The target was a bacterial N-acetylmuramidase, an enzyme that cleaves the glycan backbone of peptidoglycan. The site was a helical surface with a largely nonpolar floor bordered by lysines and arginines.

Target sequence: MADFNKAIEKTLINEGGYVNDPQDRGGETNFGISKRSYPNVDIKNLTVAGAKEIYKRDYWDRIRGDEIQSQRVAFSLFDTAVNMGVRTASKLIQQCVGTHPDGKIGNITLAAVNKEDEEKLLLRFTLAKVARYTYLAKTRATNRRYLLGWISRALEA

Starting binder sequence: SKKKRLKKLLDKLLAKVDEMFEERRAEAKAKGGDFDDADDLAAVFGEDFFEDLIEEALKEADEFLNQ

Backbone model:
């Protein structure tokens, strides 16, 4: 079964530390946690432990990461949920495994994810992510600057 | 090589996505669609089009794996 501690270590490396870029619509961020998303959190003084709690509660547990057998699949889904939201990431993997894409990881979706060949699912999900990021870049000009970073991250799996 | 094959797969997918966008845009324009109208934009590039993009990506992945 997948291990949150392994997944969150990778995420924290990818997200970095405290940043307050006035050009960023999300406001100040720390460990990838933004003031816009968490207006009641003291972002500047957010600890690693506090960030891990947020990521586990609001992302990892919502995708039921502890019940996914493949660490690589669980991390890919978790990373995608952090980047584009839990509902959208869940719909993508549901399409990849052929279950109803309602954006909620239930028992049917979880069983289908765990039954699928790991390499097949990872490739299908990676290309689904690339298609999603391309769609966002083509439908909103403000998203175009992120496309190369998104594709690079999607291909790292 | 697998790396060269994967690069070709990605290039093929991106080209196909571009083609699908252009085809959908042309169809909407031929029907007199107004891309400045929010309802027309939602009808042209909404959820059904996005689902079609994902299905194309899955088709390309499957073809790659079966070679």
């Amino acid at each position: 079964m997948a291990d949150f501690n392994k997944a969150i270590e990778k995420t924290l490396i990818n997200e970095g530390g405290y940043v307050n870029d006035p050009q960023d619509r999300g406001g100040e961020t720390n460990f990838g946690i933004s003031k816009r998303s968490y207006p009641n959190v003291d972002i500047k003084n957010l600890t690693v432990a506090g960030a891990k709690e947020i990521y586990k509660r609001d992302y990892w547990d919502r995708i039921r990461g502890d019940e996914i057998q493949s660490q690589r699949v669980a991390f890919s889904l978790f990373d995608t949920a952090v980047n584009m939201g839990v509902r959208t990431a869940s719909k993508l993997i549901q399409q990849c495994v052929g279950t109803h894409p309602d954006g909620k990881i239930g028992n049917i979706t979880l069983a289908a994810v765990n039954k699928e060949d790991e390499e097949k699912l990872l490739l299908r999900f990676t290309l689904a992510k690339v298609a999603r990021y391309t769609y966002l870049a083509k439908t909103r000009a403000t998203n175009r600057r992120y496309l190369l970073g998104w594709i690079s991250r999607a291909l790292e799996a | 090589s697998k790396k060269k094959r994967l690069k070709k797969l990605l290039d093929k997918l991106l080209a196909k996505v571009d083609e699908m966008f252009e085809e959908r845009r042309a169809e909407a324009k031929a029907k007199g669609g107004d891309f400045d109208d929010a309802d027309d934009l939602a009808a042209v590039f909404g959820e059904d089009f996005f689902e079609d993009l994902i299905e194309e990506a899955l088709k390309e992945a499957d073809e790659f794996l079966n070679q």

The helical minibinder had 67 residues, so all higher numbers below belong to the target. All structures and binding changes were computed, and none was confirmed by measurement.

## Step 1

L9->A/E47->N was predicted to be strongly deleterious. Binder L9 had rested on target L123 and L127, and E47 had formed a salt bridge with K91. The substitutions removed nonpolar bulk and a favorable charge, either of which could have mattered. No reliable binding mode emerged, and the starting sequence remained the working design.

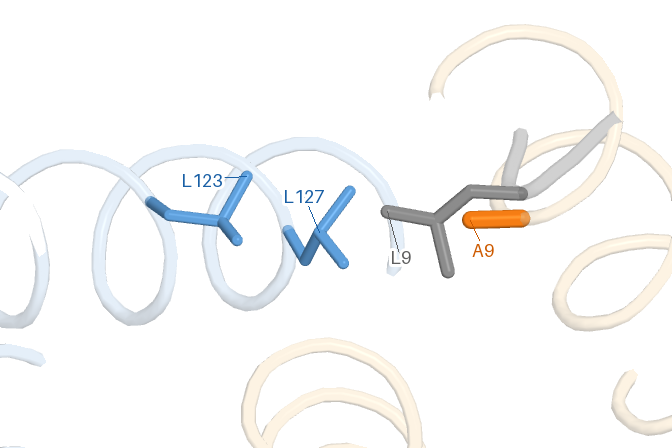
L9->A near target L123 and L127, with the old side chain in gray, the new in orange and target residues in blue. Dashes in these pictures mark polar contacts in a single prediction; a bond that most other predictions lack is treated as absent in the text.

## Step 2

With D11->N/I54->V, the modelled interaction got stronger, and both substitutions were kept. Position 11 had no persistent target contact either way. The smaller V54 still met L92 and Q95 but no longer reached A128, while binder L58 gained contact with Q95. Valine may have let helix 3 settle more comfortably, although its contribution was not isolated.

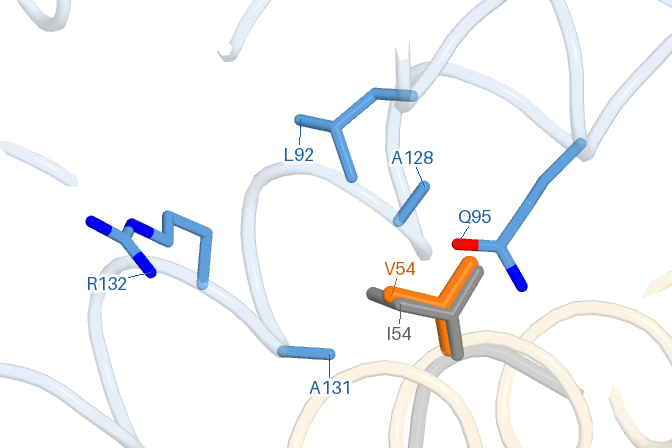
I54->V beside target L92, Q95 and A128.

## Step 3

V17->L/F45->Y/F50->H was expected to enhance affinity and joined the working design. The longer L17 lay against target A131 and T134, whereas valine had touched K138. Y45 preserved the backbone hydrogen bond to Y135 and the contact with T139. H50 kept a ring against R132 and Y135 but gave up L92. Elsewhere, binder V54 reached A128 and L14 left T134. Better filling by L17 was one plausible source of the gain.

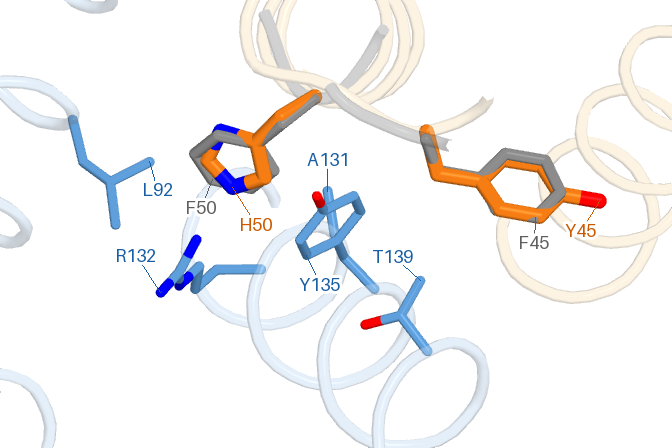
F50->H and F45->Y with target L92, R132, Y135 and T139.

## Step 4

The modelled interaction became much weaker with E51->T/V54->M/F64->M, which was discarded. T51 lost the packing and backbone hydrogen bond that glutamate had made with target Q95. M54 also left Q95, though M64 still touched L123. The binder shifted, breaking the E55–Q95 hydrogen bond, the E47–K91 salt bridge and the F21–T139 contact. The clustered losses suggested that the fit around Q95 mattered.

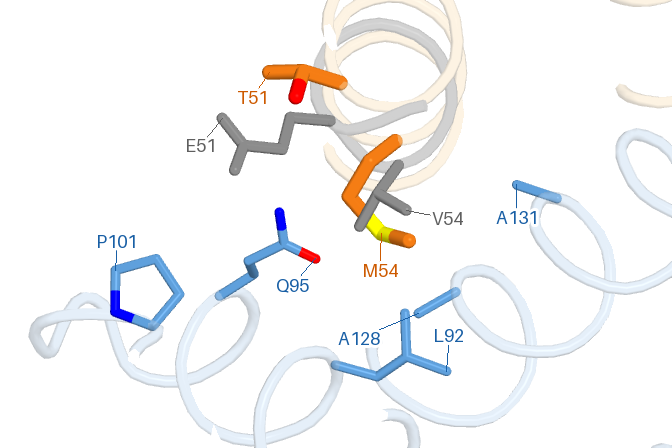
V54->M and E51->T near target L92, Q95 and A128.

## Step 5

A large drop in affinity was predicted for E47->R/E55->D/E60->D, and the set was rejected. R47 replaced the salt bridge to target K91 with two neighboring positive charges, making repulsion a likely cause. D55 still hydrogen-bonded to Q95, and position 60 only grazed L127 in either form. Binder L13 also lost V130.

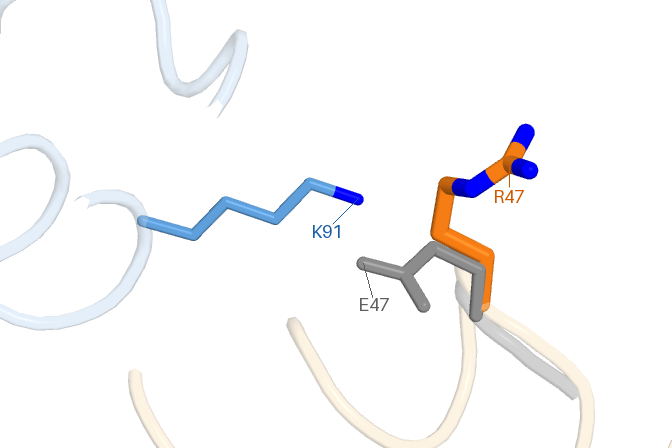
E47->R next to target K91.

## Step 6

G33->F/G46->D/N66->A was predicted to be beneficial, and all three were carried forward. The contacts did not explain this: positions 33 and 66 stayed clear of the target, and 46 merely brushed Y135 before and after. Replacing two glycines might have stiffened the binder's loops, and alanine generally favors helices.

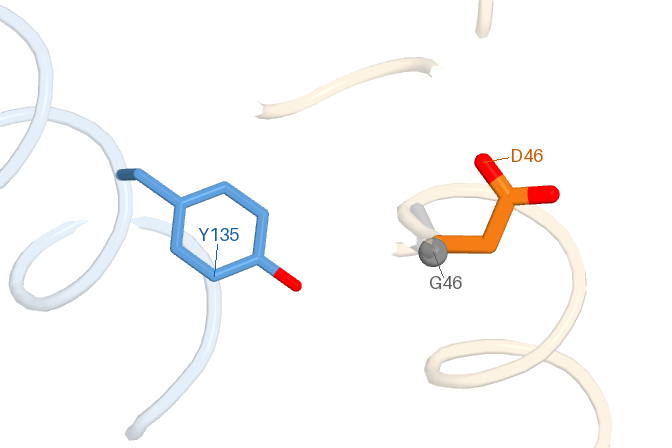
G46->D near target Y135.

## Step 7

H50->F/L58->I left predicted affinity essentially unchanged and was not adopted. F50 regained target L92 while keeping R132 and Y135, and I58 matched leucine's contacts with Q95, C96 and R124. Binder L10 lost I151, and V54 lost A128. Either ring appeared acceptable at position 50, so histidine was probably not essential to the gain in step 3.

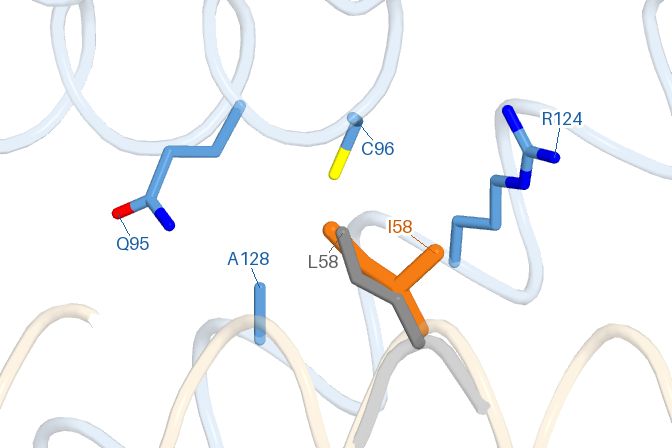
L58->I among target Q95, C96, R124 and A128.

## Step 8

F21->V/F64->N was predicted to be neutral, so the working design stood. Of phenylalanine's partners Y135, K138 and T139, V21 retained only K138, while N64 still met L123. Binder F49 moved against Y135, perhaps compensating, and L10 exchanged I151 for L155. Neither replaced aromatic ring seemed indispensable.

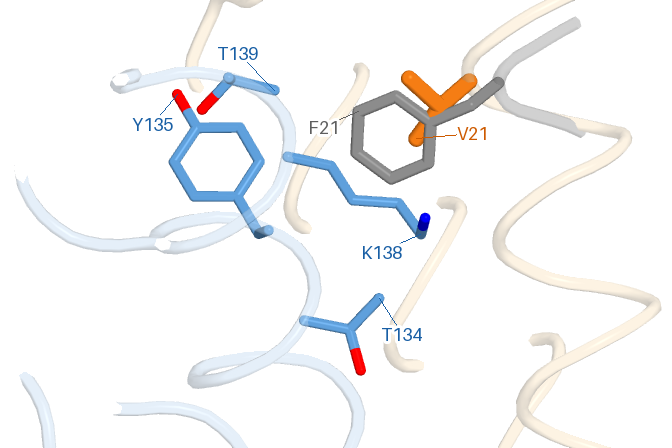
F21->V facing target Y135, K138 and T139.

## Step 9

F49->H/E55->Y/A57->F was expected to reduce affinity sharply and was dropped. Binder F49 had only skimmed Y135, E55 had hydrogen-bonded to Q95, and A57 had sat against L127. A phenyl ring might not have fitted in alanine's space, but the variant could not be placed reliably on the target, leaving the cause uncertain.

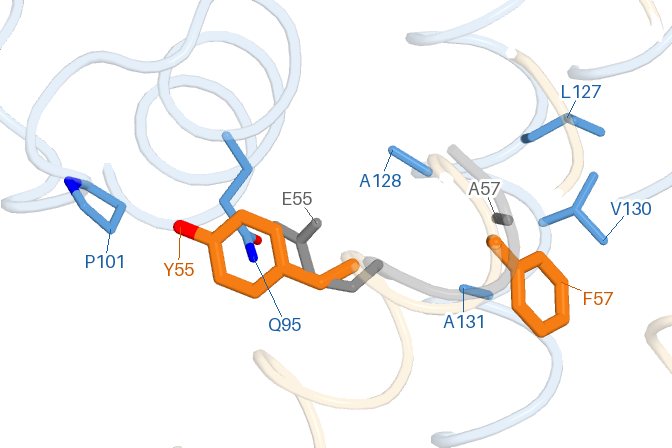
A57->F and E55->Y near target L127 and Q95.

## Step 10

The modelled interaction held about steady with L41->A/E47->D/L58->I, which was not retained. Binder L41 and E47 had only marginal contacts by this stage, with T139 and K91 respectively, and the shorter replacements lost them. I58 again preserved leucine's contacts, and H50 gained a hydrogen bond to R132. Direct pairing with K91 thus appeared dispensable here, at least with an acid still at position 47.

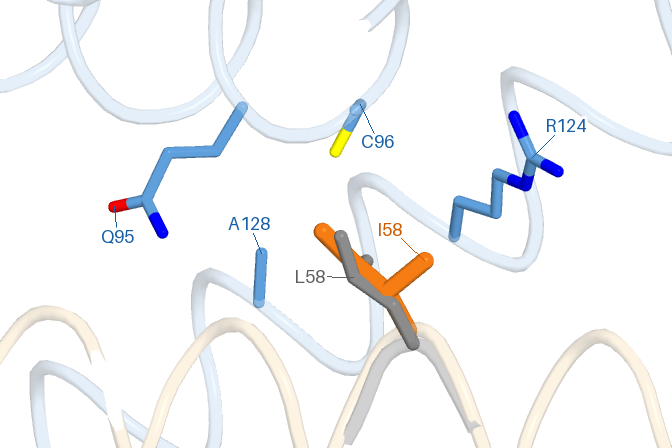
L58->I with target Q95, C96 and R124.

## Step 11

L10->T/L14->K/A61->Y made the modelled interaction far weaker and was set aside. T10 kept target V130, but both positions 10 and 14 lost I151. Y61 touched L123, R124 and L127 as alanine had, yet binder F64 and L65 came away from the target, suggesting that the ring propped up the end of helix 3. New salt bridges, E47–R87 and E51–K91, apparently could not offset the lost nonpolar packing.

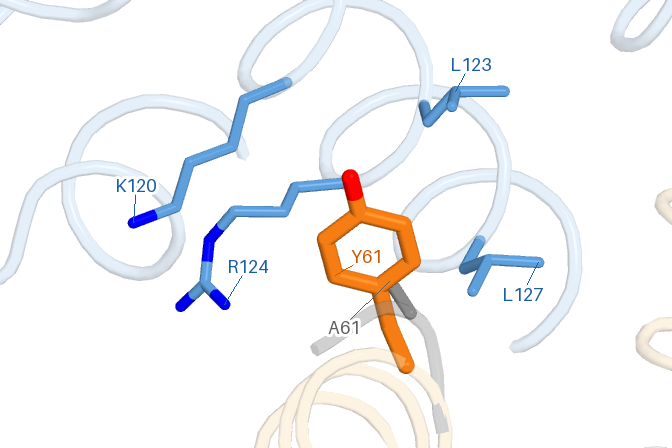
A61->Y against target L123, R124 and L127.

## Step 12

The prediction for F21->M/L53->P was strongly deleterious, and neither was kept. M21 retained only Y135, which P53 also still touched. The binder moved, pulling L10 and L13 off V130 and breaking the D18–K138 salt bridge. Since valine had been tolerated at position 21, distortion of helix 3 by proline was the likelier explanation.

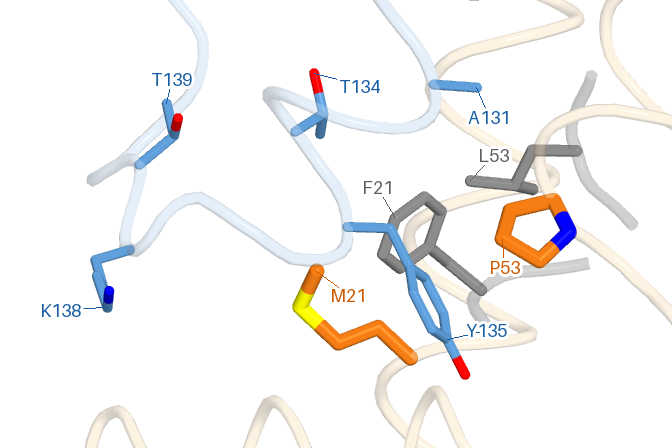
F21->M and L53->P around target Y135, K138 and T139.

## Step 13

Affinity was expected to fall steeply with F21->W/V54->T/A61->Y, which was also rejected. No dependable complex was obtained. The set enlarged the ring that had faced Y135, put a hydroxyl where valine had met L92 and A128, and again added bulk opposite L123, R124 and L127. The recurrence of Y61 pointed to crowding without establishing it.

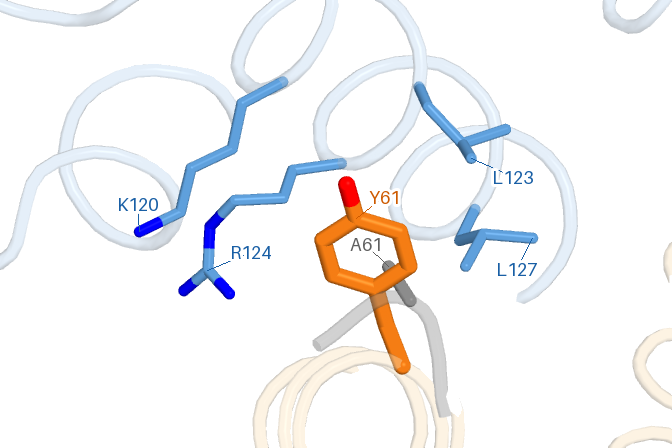
A61->Y beside target K120, L123, R124 and L127.

## Step 14

L13->I/F21->G was predicted to be deleterious and was not taken up. I13 kept target L127 but lost V130, while G21 barely reached K138. Binder E22 gained a salt bridge to K138 and L41 met T139, but Y45 traded T139 for K138 and A61 left L127. Unlike valine, glycine offered no side chain and may also have loosened helix 1.

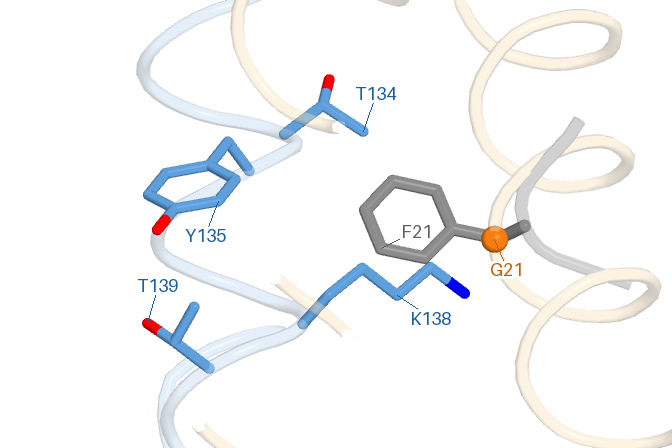
F21->G opposite target Y135, K138 and T139.

## Step 15

With L9->E/L14->F/Y45->K, the modelled interaction weakened greatly, and the working design was unchanged. E9 withdrew from L123 and L127, a nonpolar patch ill suited to a carboxylate, and binder L13 lost L127 and V130. K45 gave up the backbone hydrogen bond to Y135 and the T139 contact. F14 added V130 to its I151 contact, and L10 switched from I151 to L155, but this evidently fell short.

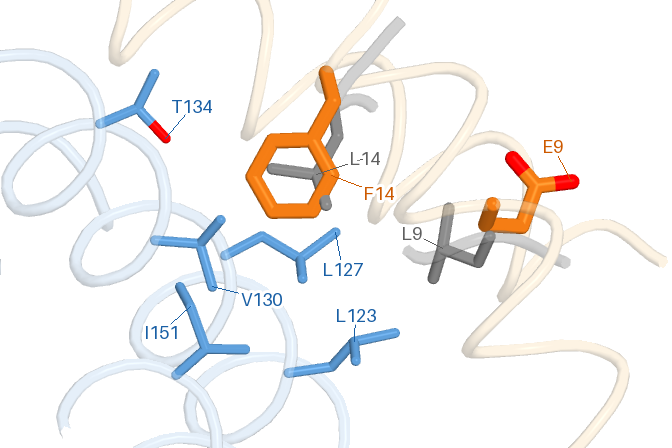
L14->F and L9->E with target L123, L127, V130 and I151.

## Step 16

Y45->P/H50->L/L58->F was expected to reduce affinity greatly and was discarded. P45, lacking an amide hydrogen and restricting the loop, lost both Y135 and T139. L50 and F58 kept their predecessors' partners, but binder E51 detached from Q95, possibly because of the added bulk at 58, and L10 left I151. New contacts from L41 to T139 and from D46 and F49 to Y135 did not appear to compensate.

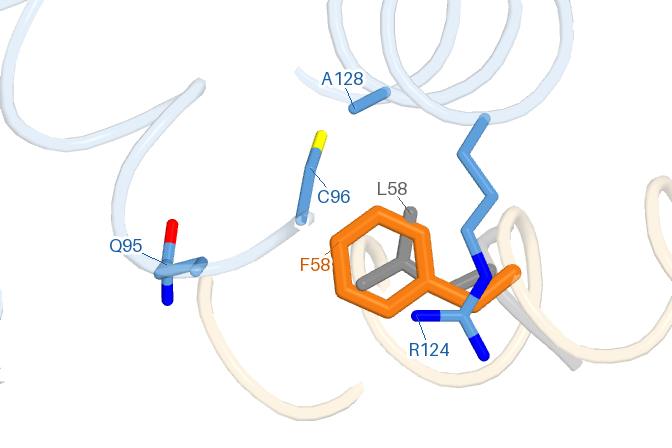
L58->F near target Q95, C96 and R124.

## Final design and site preferences

The best design was that of step 6, carrying D11->N/V17->L/G33->F/F45->Y/G46->D/F50->H/I54->V/N66->A. Its interface was modelled with confidence, and its predicted binding was far stronger than at the start.

Final binder sequence: SKKKRLKKLLNKLLAKLDEMFEERRAEAKAKGFDFDDADDLAAVYDEDFHEDLVEEALKEADEFLAQ

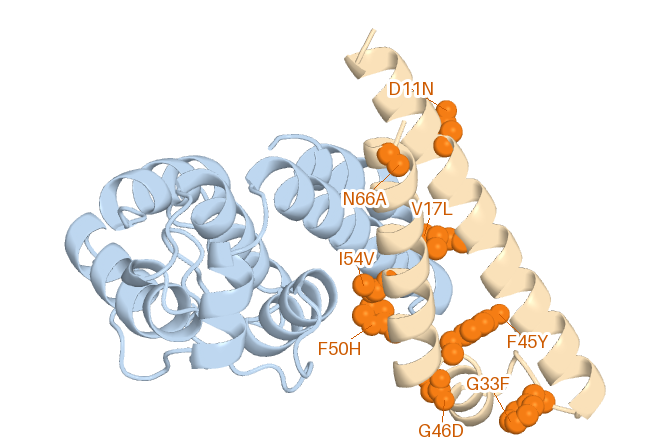
The final complex, with the target in pale blue, the binder in pale orange and side chains differing from the start as orange spheres.

Because substitutions were always combined, preferences at single positions remained inferences. The predictions favored leucines at binder positions 9, 10, 13, 14 and 17, covering target L123, L127, V130, A131, T134 and I151. On helix 3, they favored alanine at 57 and 61 against L127, valine at 54 by L92, and leucine or isoleucine at 58 by C96.

Around target Y135, the favored residues were an aromatic at 45 with its backbone hydrogen bond intact, histidine or phenylalanine at 50, leucine at 53, and phenylalanine or valine at 21. Binder E51 and E55 engaged Q95, D18 and D62 paired with K138 and R124, and L65 rested on K120 and L123.

The predictions argued against bulky rings at 57 or 61, proline at 45 or 53, glycine at 21, small or polar replacements for the helix 1 leucines, and positive charge facing target K91.